Side-chain changes in a minibinder modelled against a cupin domain protein

The target was a cupin domain protein from Pseudomonadota, possibly one domain of a longer chain: MNALHRRLATFLIFSLLLPLVASAQDGSTRTILNRADLPGAPGMEVISSILEVQPGATVPRHFHNGIESGYALEGATIQLPGKEPQLMATGAPIWNLPGIFHGGFKVIGPKPLKLYTVHVVDKSKPLFDGVERTK

The starting design was a 91-residue minibinder: SDYDDLKRPASGVKNDDGTFTFTNDDDEDKTLTIKFDTDVSDYDSANVYSYKEDGEIKFIVFFFDGDNQKSVTINDDDVKEALKELLDVYE

A model of the two together, with the target as the first chain:
């Protein structure tokens, strides 16, 4: 009679299916303060927000489907590609017309850029918009 | 124009483990699951956009919690290459 008490030491190799891990730099945070339909202009809304952009982060080139008006609550040094760094001063006004590209800058720091912005925009379209292209 | 615009997004949905699965808007079989090394636990959905800056394709991810938004930029080259495949973009 054979005693079958030999325990096979079974290594349970768990195959870990690890997700792709992104090393990511914090960019911006937009906190919506108010949002309302614009009376007398069907399909338009007004959005007020605080945008904070961290040092080293890029605000990509983009446009809005309406007007952006705002004010730099806390200014910062910014840099467009291939250009000298420039100051966006605390108190600087922000004015971007519908469909007009803006942004495309990096915040140099060391302080974050902090903006109060009001967008008056088409509700049916994304707030942060851009023309697809690859050239 | 010397500056390239944001390309059409891939939409991302948060999974139970806190990762996000992005789906190509034009090809529902093309997906990519990403774990972000920054705190995005408050957000339930995302969009990834590509853009071109100084001849280089770059990526920004916007996370959404209703009206609130957060963005991050992607620094990892392996993730950038996976996103190029997801979005069908090339340098």
């Amino acid at each position: 009679m054979n005693a079958l008490h030999r325990r096979l030491a079974t290594f349970l190799i768990f195959s870990l299916l690890l997700p792709l891990v992104a090393s990511a730099q914090d960019g911006s945070t937009r906190t919506i303060l108010n949002r309302a339909d614009l009376p007398g202009a069907p399909g338009m809304e007004v959005i007020s927000s605080i945008l904070e952009v961290q040092p080293g982060a890029t605000v990509p080139r983009h446009f809005h489907n309406g007007i952006e008006s705002g004010y730099a609550l806390e200014g910062a040094t910014i840099q467009l590609p291939g250009k000298e760094p420039q100051l966006m001063a605390t108190g600087a006004p922000i004015w971007n017309l519908p469909g007009i590209f803006h942004g495309g800058f990096k915040v140099i720091g060391p302080k974050p850029l902090k903006l109060y912005t009001v967008h008056v925009v088409d509700k049916s379209k994304p707030l942060f918009d851009g023309v697809e292209r690859t050239k | 124009s010397d500056y390239d615009d944001l390309k059409r997004p891939a939409s991302g949905v948060k999974n139970d483990d806190g990762t996000f699965t992005f789906t190509n808007d034009d090809d529902e079989d093309k997906t990519l699951t990403i774990k972000f090394d920054t705190d995005v636990s408050d957000y339930d959905s995302a969009n990834v956009y590509s853009y071109k800056e100084d001849g280089e394709i770059k990526f920004i991810v916007f996370f959404f919690d209703g009206d609130n938004q957060k963005s991050v930029t992607i620094n990892d080259d392996d993730v950038k290459e996976a996103l190029k495949e997801l979005l069908d973009v090339y340098e």

The site centred on an extended target segment from Pro19 to Ile32. Binder strand 3 paired with its backbone around Leu20 and Ala22, and strand 6 followed it from Gln25 to Arg30. The binder's N-terminal loop lay against a second target patch, around Pro60, Arg61 and Val131 to Arg133. All structures and binding outcomes described here were computed, and none was measured.

After p.Gln69Phe + p.Asp88Gly, the binder was predicted to bind far more tightly. In strand 6, Gln69 had touched only target Arg30. Phe69 kept that backbone hydrogen bond and spread across target Ser28, Thr29, Arg30, Leu51 and Phe128, while the pose shifted. Burial of the ring against nonpolar side chains probably helped, although its effect was not separated from that of binder position 88, which made no lasting contact before or after. This candidate became the working design.

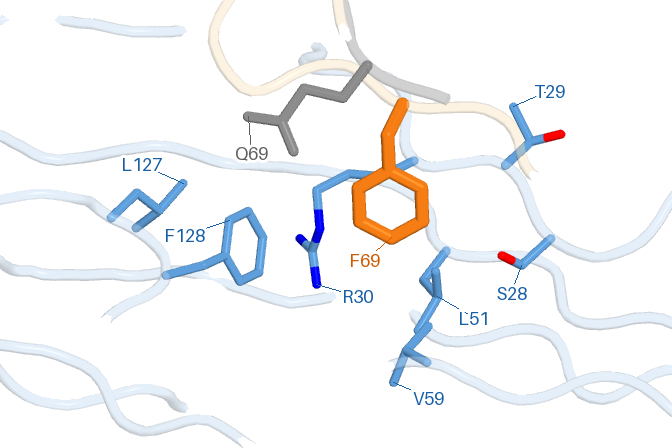
The p.Gln69Phe change near target Arg30, Leu51 and Phe128, with the old side chain gray, the new one orange and target residues blue. These views use one predicted model apiece and draw its polar contacts as dashes; the description keeps to bonds found in a majority of the models.

Following p.Asp5Leu + p.Thr38Val, tighter binding was expected. Binder Asp5 had rested on target Pro81, whereas Leu5 lay against target Pro60 and Val131. In another binder loop, Val38 settled on target Ala24, which threonine had only grazed. Each change matched an aliphatic side chain to a nonpolar surface, so either could have contributed, and both were carried forward.

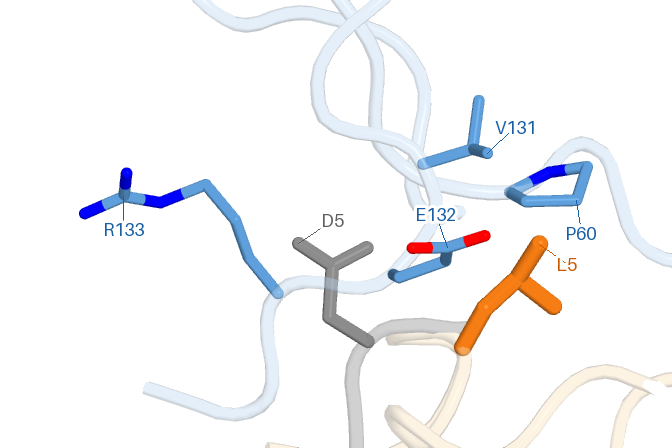
The p.Asp5Leu change near target Pro60 and Val131, with the old binder laid onto the new pose.

Introducing p.Lys35Leu greatly decreased the predicted affinity. In strand 3, Lys35 had paired with the backbone of target Leu20 and Ala22 and leaned on target Pro19 and Val21. The candidate could not be placed reliably on the target, so no new contacts were available to explain the loss, and lysine was retained.

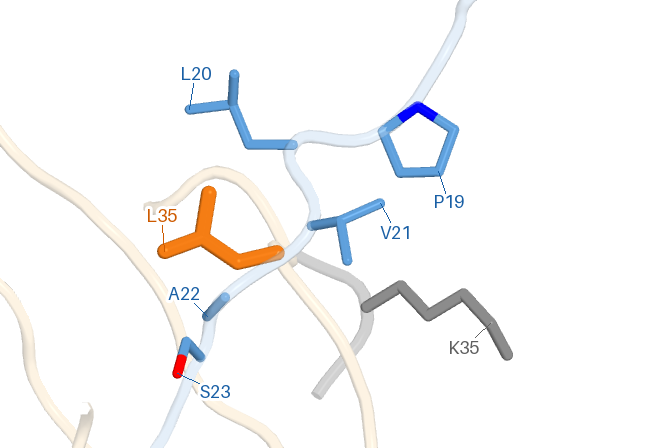
The p.Lys35Leu variant laid onto the earlier pose, beside target Pro19 to Ser23.

Given p.Lys35Thr + p.Ser71Glu, modelled binding dropped sharply. Binder Thr35 preserved the strand pairing and the contact with target Val21 but did not reach target Pro19. In strand 6, Glu71 stayed paired with target Gly27 and Ser28, yet lacked the bond from the serine hydroxyl to the Ser28 backbone. Lost reach at one position or added bulk at the other may have been responsible, and neither change was kept.

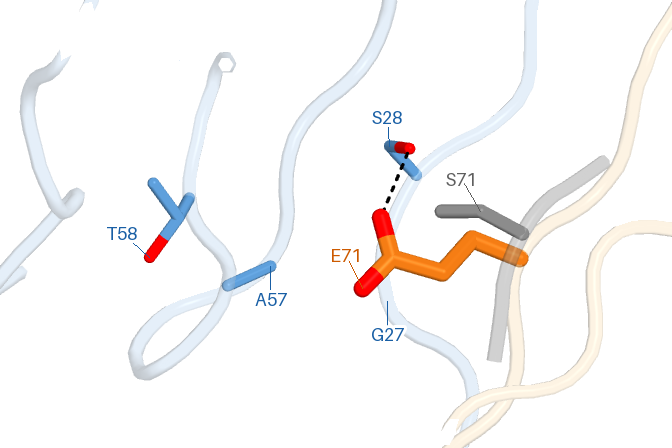
The p.Ser71Glu change beside target Gly27 and Ser28.

After p.Leu5Tyr + p.Phe69Asn, the binder was predicted to bind far more loosely. Binder Tyr5 still met target Pro60 and Val131 and added Thr134. Binder Asn69, however, retained only the backbone bond to target Arg30, giving up the ring's packing against Leu51, Phe128 and nearby target residues. This supported, without isolating, a role for the aromatic ring. The working design stood.

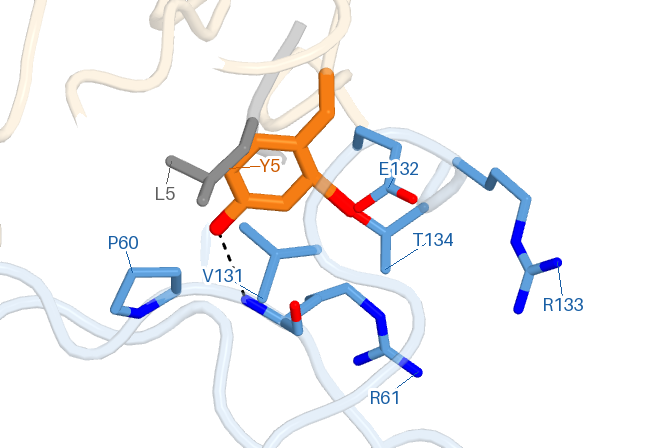
The p.Leu5Tyr change near target Pro60, Val131 and Thr134.

Following p.Lys7Leu + p.Asn75Asp, weaker binding was expected. Binder Leu7 touched target Glu132 as lysine had, while Asp75, just beyond strand 6, kept its backbone bond to target Ser23 and gained a hydrogen bond to target Gln25. These contacts did not explain the decline, although removing a positive charge beside a glutamate might have mattered. Both changes were discarded.

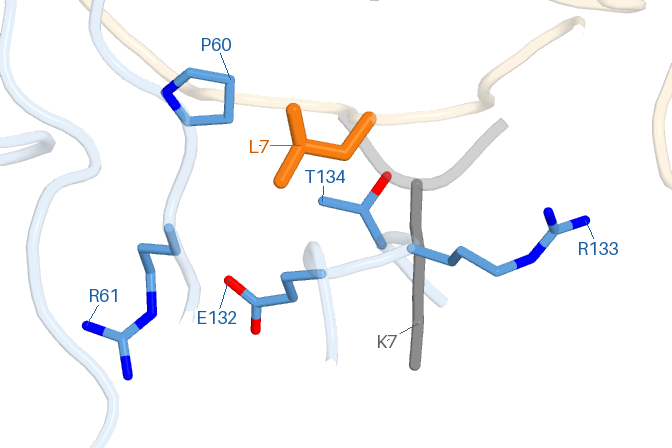
The p.Lys7Leu change near target Glu132 and Arg133, with the old binder laid onto the new pose.

Introducing p.Arg8Pro increased the computed affinity. Neither residue at this loop position held a stable contact with the target, but nearby binder Leu5 gained a backbone hydrogen bond to target Glu132. Proline restricts backbone rotation and may have held the loop in a shape suited to that pairing. The change joined the working design.

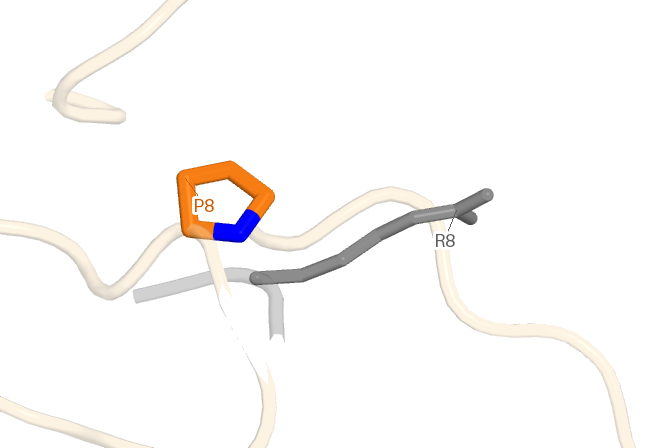
The p.Arg8Pro change, with no target residue close enough to be drawn.

Given p.Leu5Val + p.Val79Leu, predicted binding fell steeply. Binder Val5 retained target Val131 but lost both Pro60 and the backbone bond to Glu132. In helix 1, Leu79 covered target Leu20 and Ala22 as valine had. The shorter, beta-branched residue at position 5 therefore seemed the likelier cause, and the candidate was set aside.

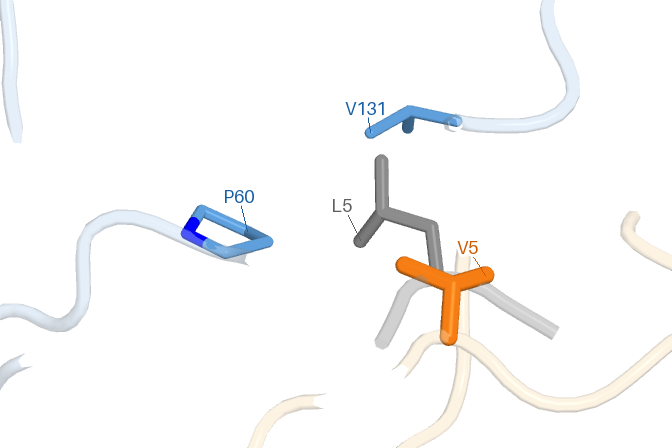
The p.Leu5Val change beside target Pro60 and Val131.

After p.Phe36Asn, the binder was predicted to bind more loosely. Phe36, in strand 3, had lain against target Ala22, whereas asparagine found no lasting partner on the target. A small polar amide was presumably a poorer cover for the alanine methyl group. Phenylalanine stayed.

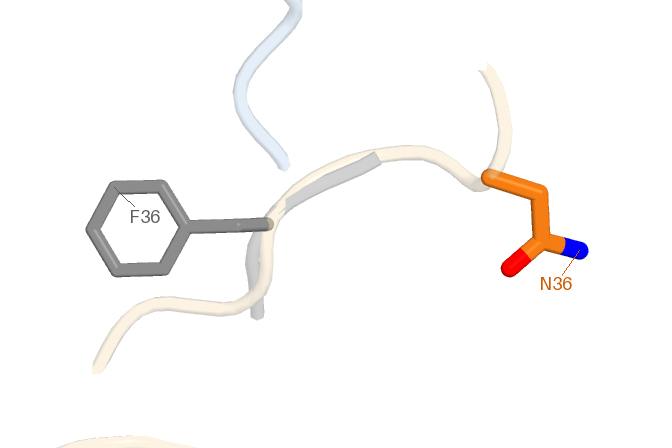
The p.Phe36Asn change, with the old binder laid onto the new pose and no target residue near enough to be drawn.

Following p.Lys7Tyr + p.Lys70Glu, much weaker binding was expected. Binder Tyr7 kept target Val131, reached Arg133 and paired with the Glu132 backbone. In strand 6, however, Glu70 lost lysine's salt bridge to target Asp26, and the backbone bonds from binder Ser71 and Asn75 to target Gly27 and Ser23 disappeared. The charge reversal plausibly unsettled the strand enough to outweigh the new contacts. Neither change was adopted.

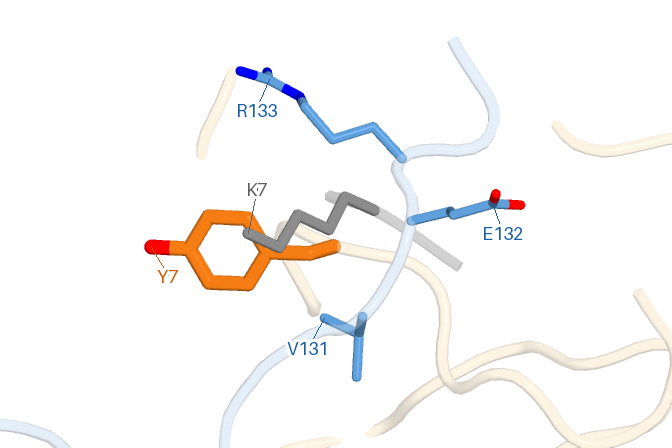
The p.Lys7Tyr change beside target Val131, Glu132 and Arg133.

Introducing p.Ser1Glu + p.Leu6Pro greatly decreased the modelled affinity. The binder's first residue only brushed the target in either form, but Pro6 lost leucine's contact with target Thr134, and binder residues 2 to 4 also shed contacts. Proline here may have imposed an unsuitable bend on the loop. The working design was unchanged.

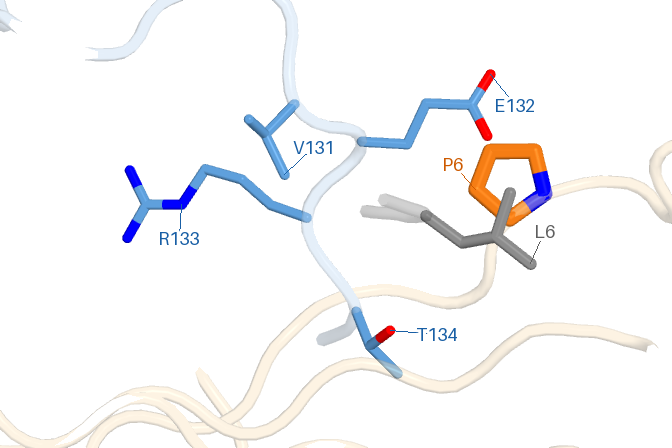
The p.Leu6Pro change near target Val131 to Thr134.

Given p.Val79Ile, predicted binding stayed about level. Binder Ile79 kept the helix against target Leu20 and Ala22 and also reached Val21. The site apparently accommodated the extra carbon without rewarding it, and valine was retained.

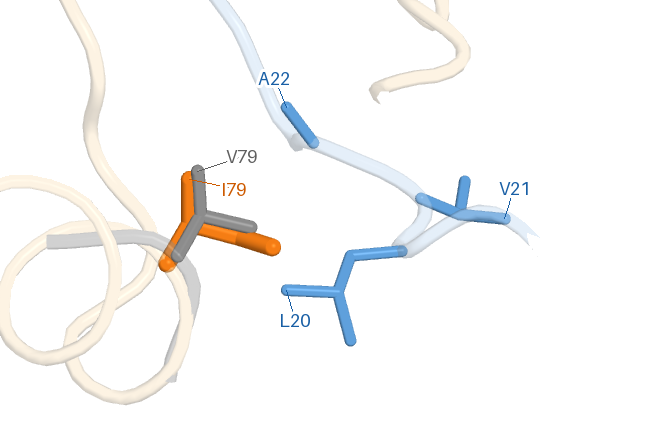
The p.Val79Ile change beside target Leu20, Val21 and Ala22.

After p.Leu5Arg + p.Ile74Pro, the binder was predicted to bind far more loosely. Binder Arg5 gave up leucine's contacts with target Pro60, Val131 and Glu132 and merely skimmed Arg133. Binder position 74 had little target contact in either form, but proline, lacking an amide hydrogen, could have distorted strand 6. Either effect might have accounted for the loss, and both changes were dropped.

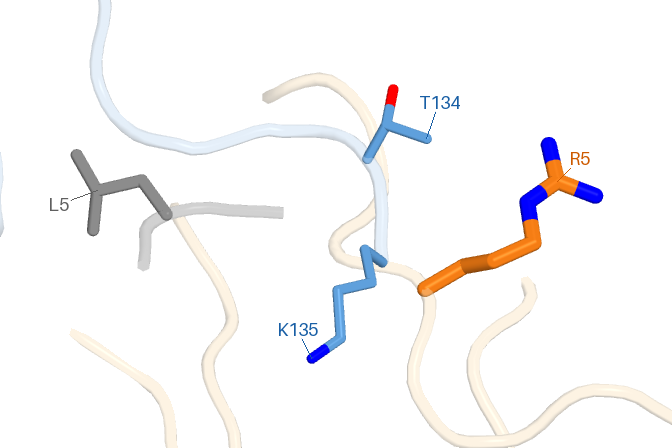
The p.Leu5Arg change near target Thr134 and Lys135, with the old binder laid onto the new pose.

Following p.Ile34Asp + p.Lys70Phe, the binder was expected to hold the target much less tightly. In strand 3, Asp34 lost isoleucine's light contact with target Leu20 and Ala22, while binder Phe70 could not replace the salt bridge to target Asp26. The pose also shifted. A charge beside nonpolar residues and a missing ion pair were both plausible causes, and the candidate was not pursued.

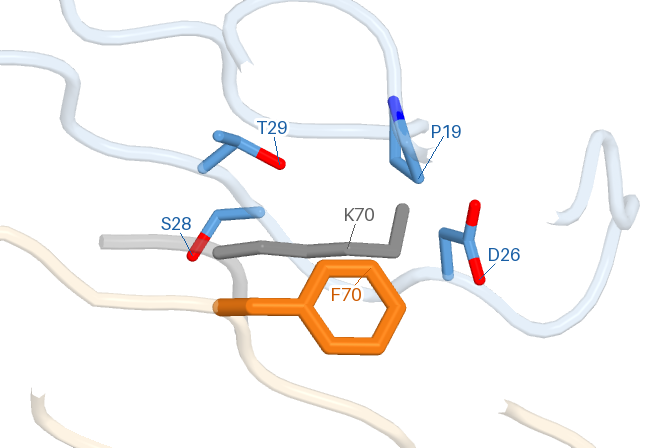
The p.Lys70Phe change with target Asp26, Ser28 and Thr29.

Introducing p.Tyr51Arg + p.Ile60Lys sharply decreased the computed affinity. The original residues, in strands 4 and 5, had sat at the edge of the interface near target Thr58. Binder Lys60 formed a hydrogen bond to that threonine and Arg51 grazed target Glu132, but binder Tyr3 lost its contact with target Thr58 and its backbone bond to Arg61. The new charged side chains may have displaced the N-terminal loop. Neither was kept.

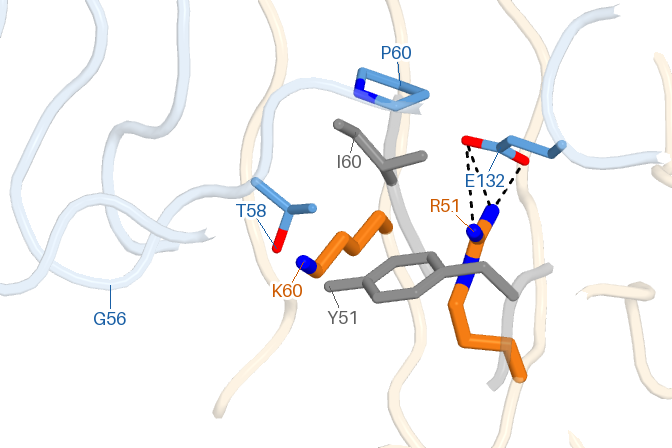
The p.Tyr51Arg + p.Ile60Lys changes near target Thr58, Pro60 and Glu132.

Given p.Asp4Glu + p.Ile74Glu, modelled binding dropped steeply. Binder Asp4 had formed a salt bridge with target Arg61 despite lying near target Glu132. Glu4 carried the same charge yet made no persistent contact, suggesting that length mattered. Binder Glu74 rested against target Ala22, which isoleucine had scarcely reached, and a carboxylate on that nonpolar surface may have added to the cost. Both changes were rejected.

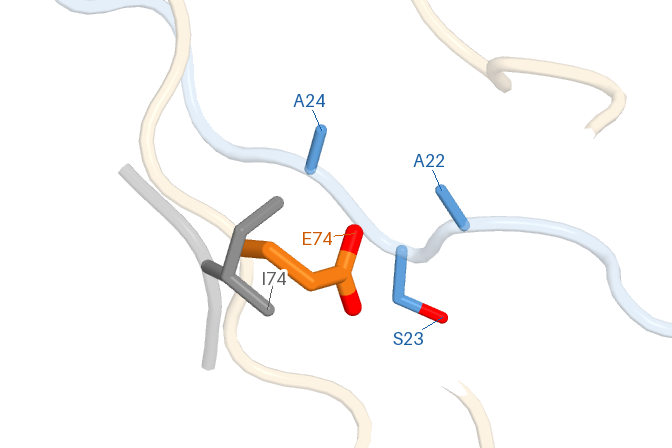
The p.Ile74Glu change beside target Ala22, Ser23 and Ala24.

The best design overall thus carried p.Asp5Leu + p.Arg8Pro + p.Thr38Val + p.Gln69Phe + p.Asp88Gly. Its interface was modelled with confidence, and it was predicted to bind far more tightly than the starting design. Its sequence was: SDYDLLKPPASGVKNDDGTFTFTNDDDEDKTLTIKFDVDVSDYDSANVYSYKEDGEIKFIVFFFDGDNFKSVTINDDDVKEALKELLGVYE

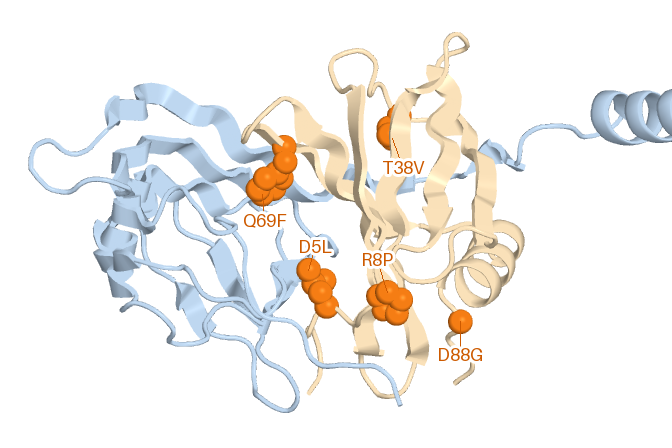
The final complex, with the target pale blue, the binder pale orange and side chains that differ from the start as orange spheres.

Taken together, the predictions favored a binder that paired strands 3 and 6 with the target's extended segment and matched side chains to the surface alongside. Because most changes came in pairs, most individual preferences remained inferences. On strand 6, these were an aromatic residue at 69 against target Arg30 and Leu51, lysine at 70 opposite target Asp26, and a small hydroxyl-bearing residue at 71 for target Ser28. Around target Leu20 to Ala24, the favored binder residues were Lys35, Phe36, Val38 and either valine or isoleucine at 79.

In the binder's N-terminal loop, the predictions favored keeping Tyr3 and the short acidic Asp4 against target Arg61, with leucine at 5 spanning target Pro60 and Val131 and proline at 8, just beyond the contacting stretch. They disfavored candidates that replaced binder Leu5, Lys35 or Lys70, put asparagine in place of Phe36 or Phe69, placed proline at 6 or 74, or brought charge to positions 34, 51, 60 or 74.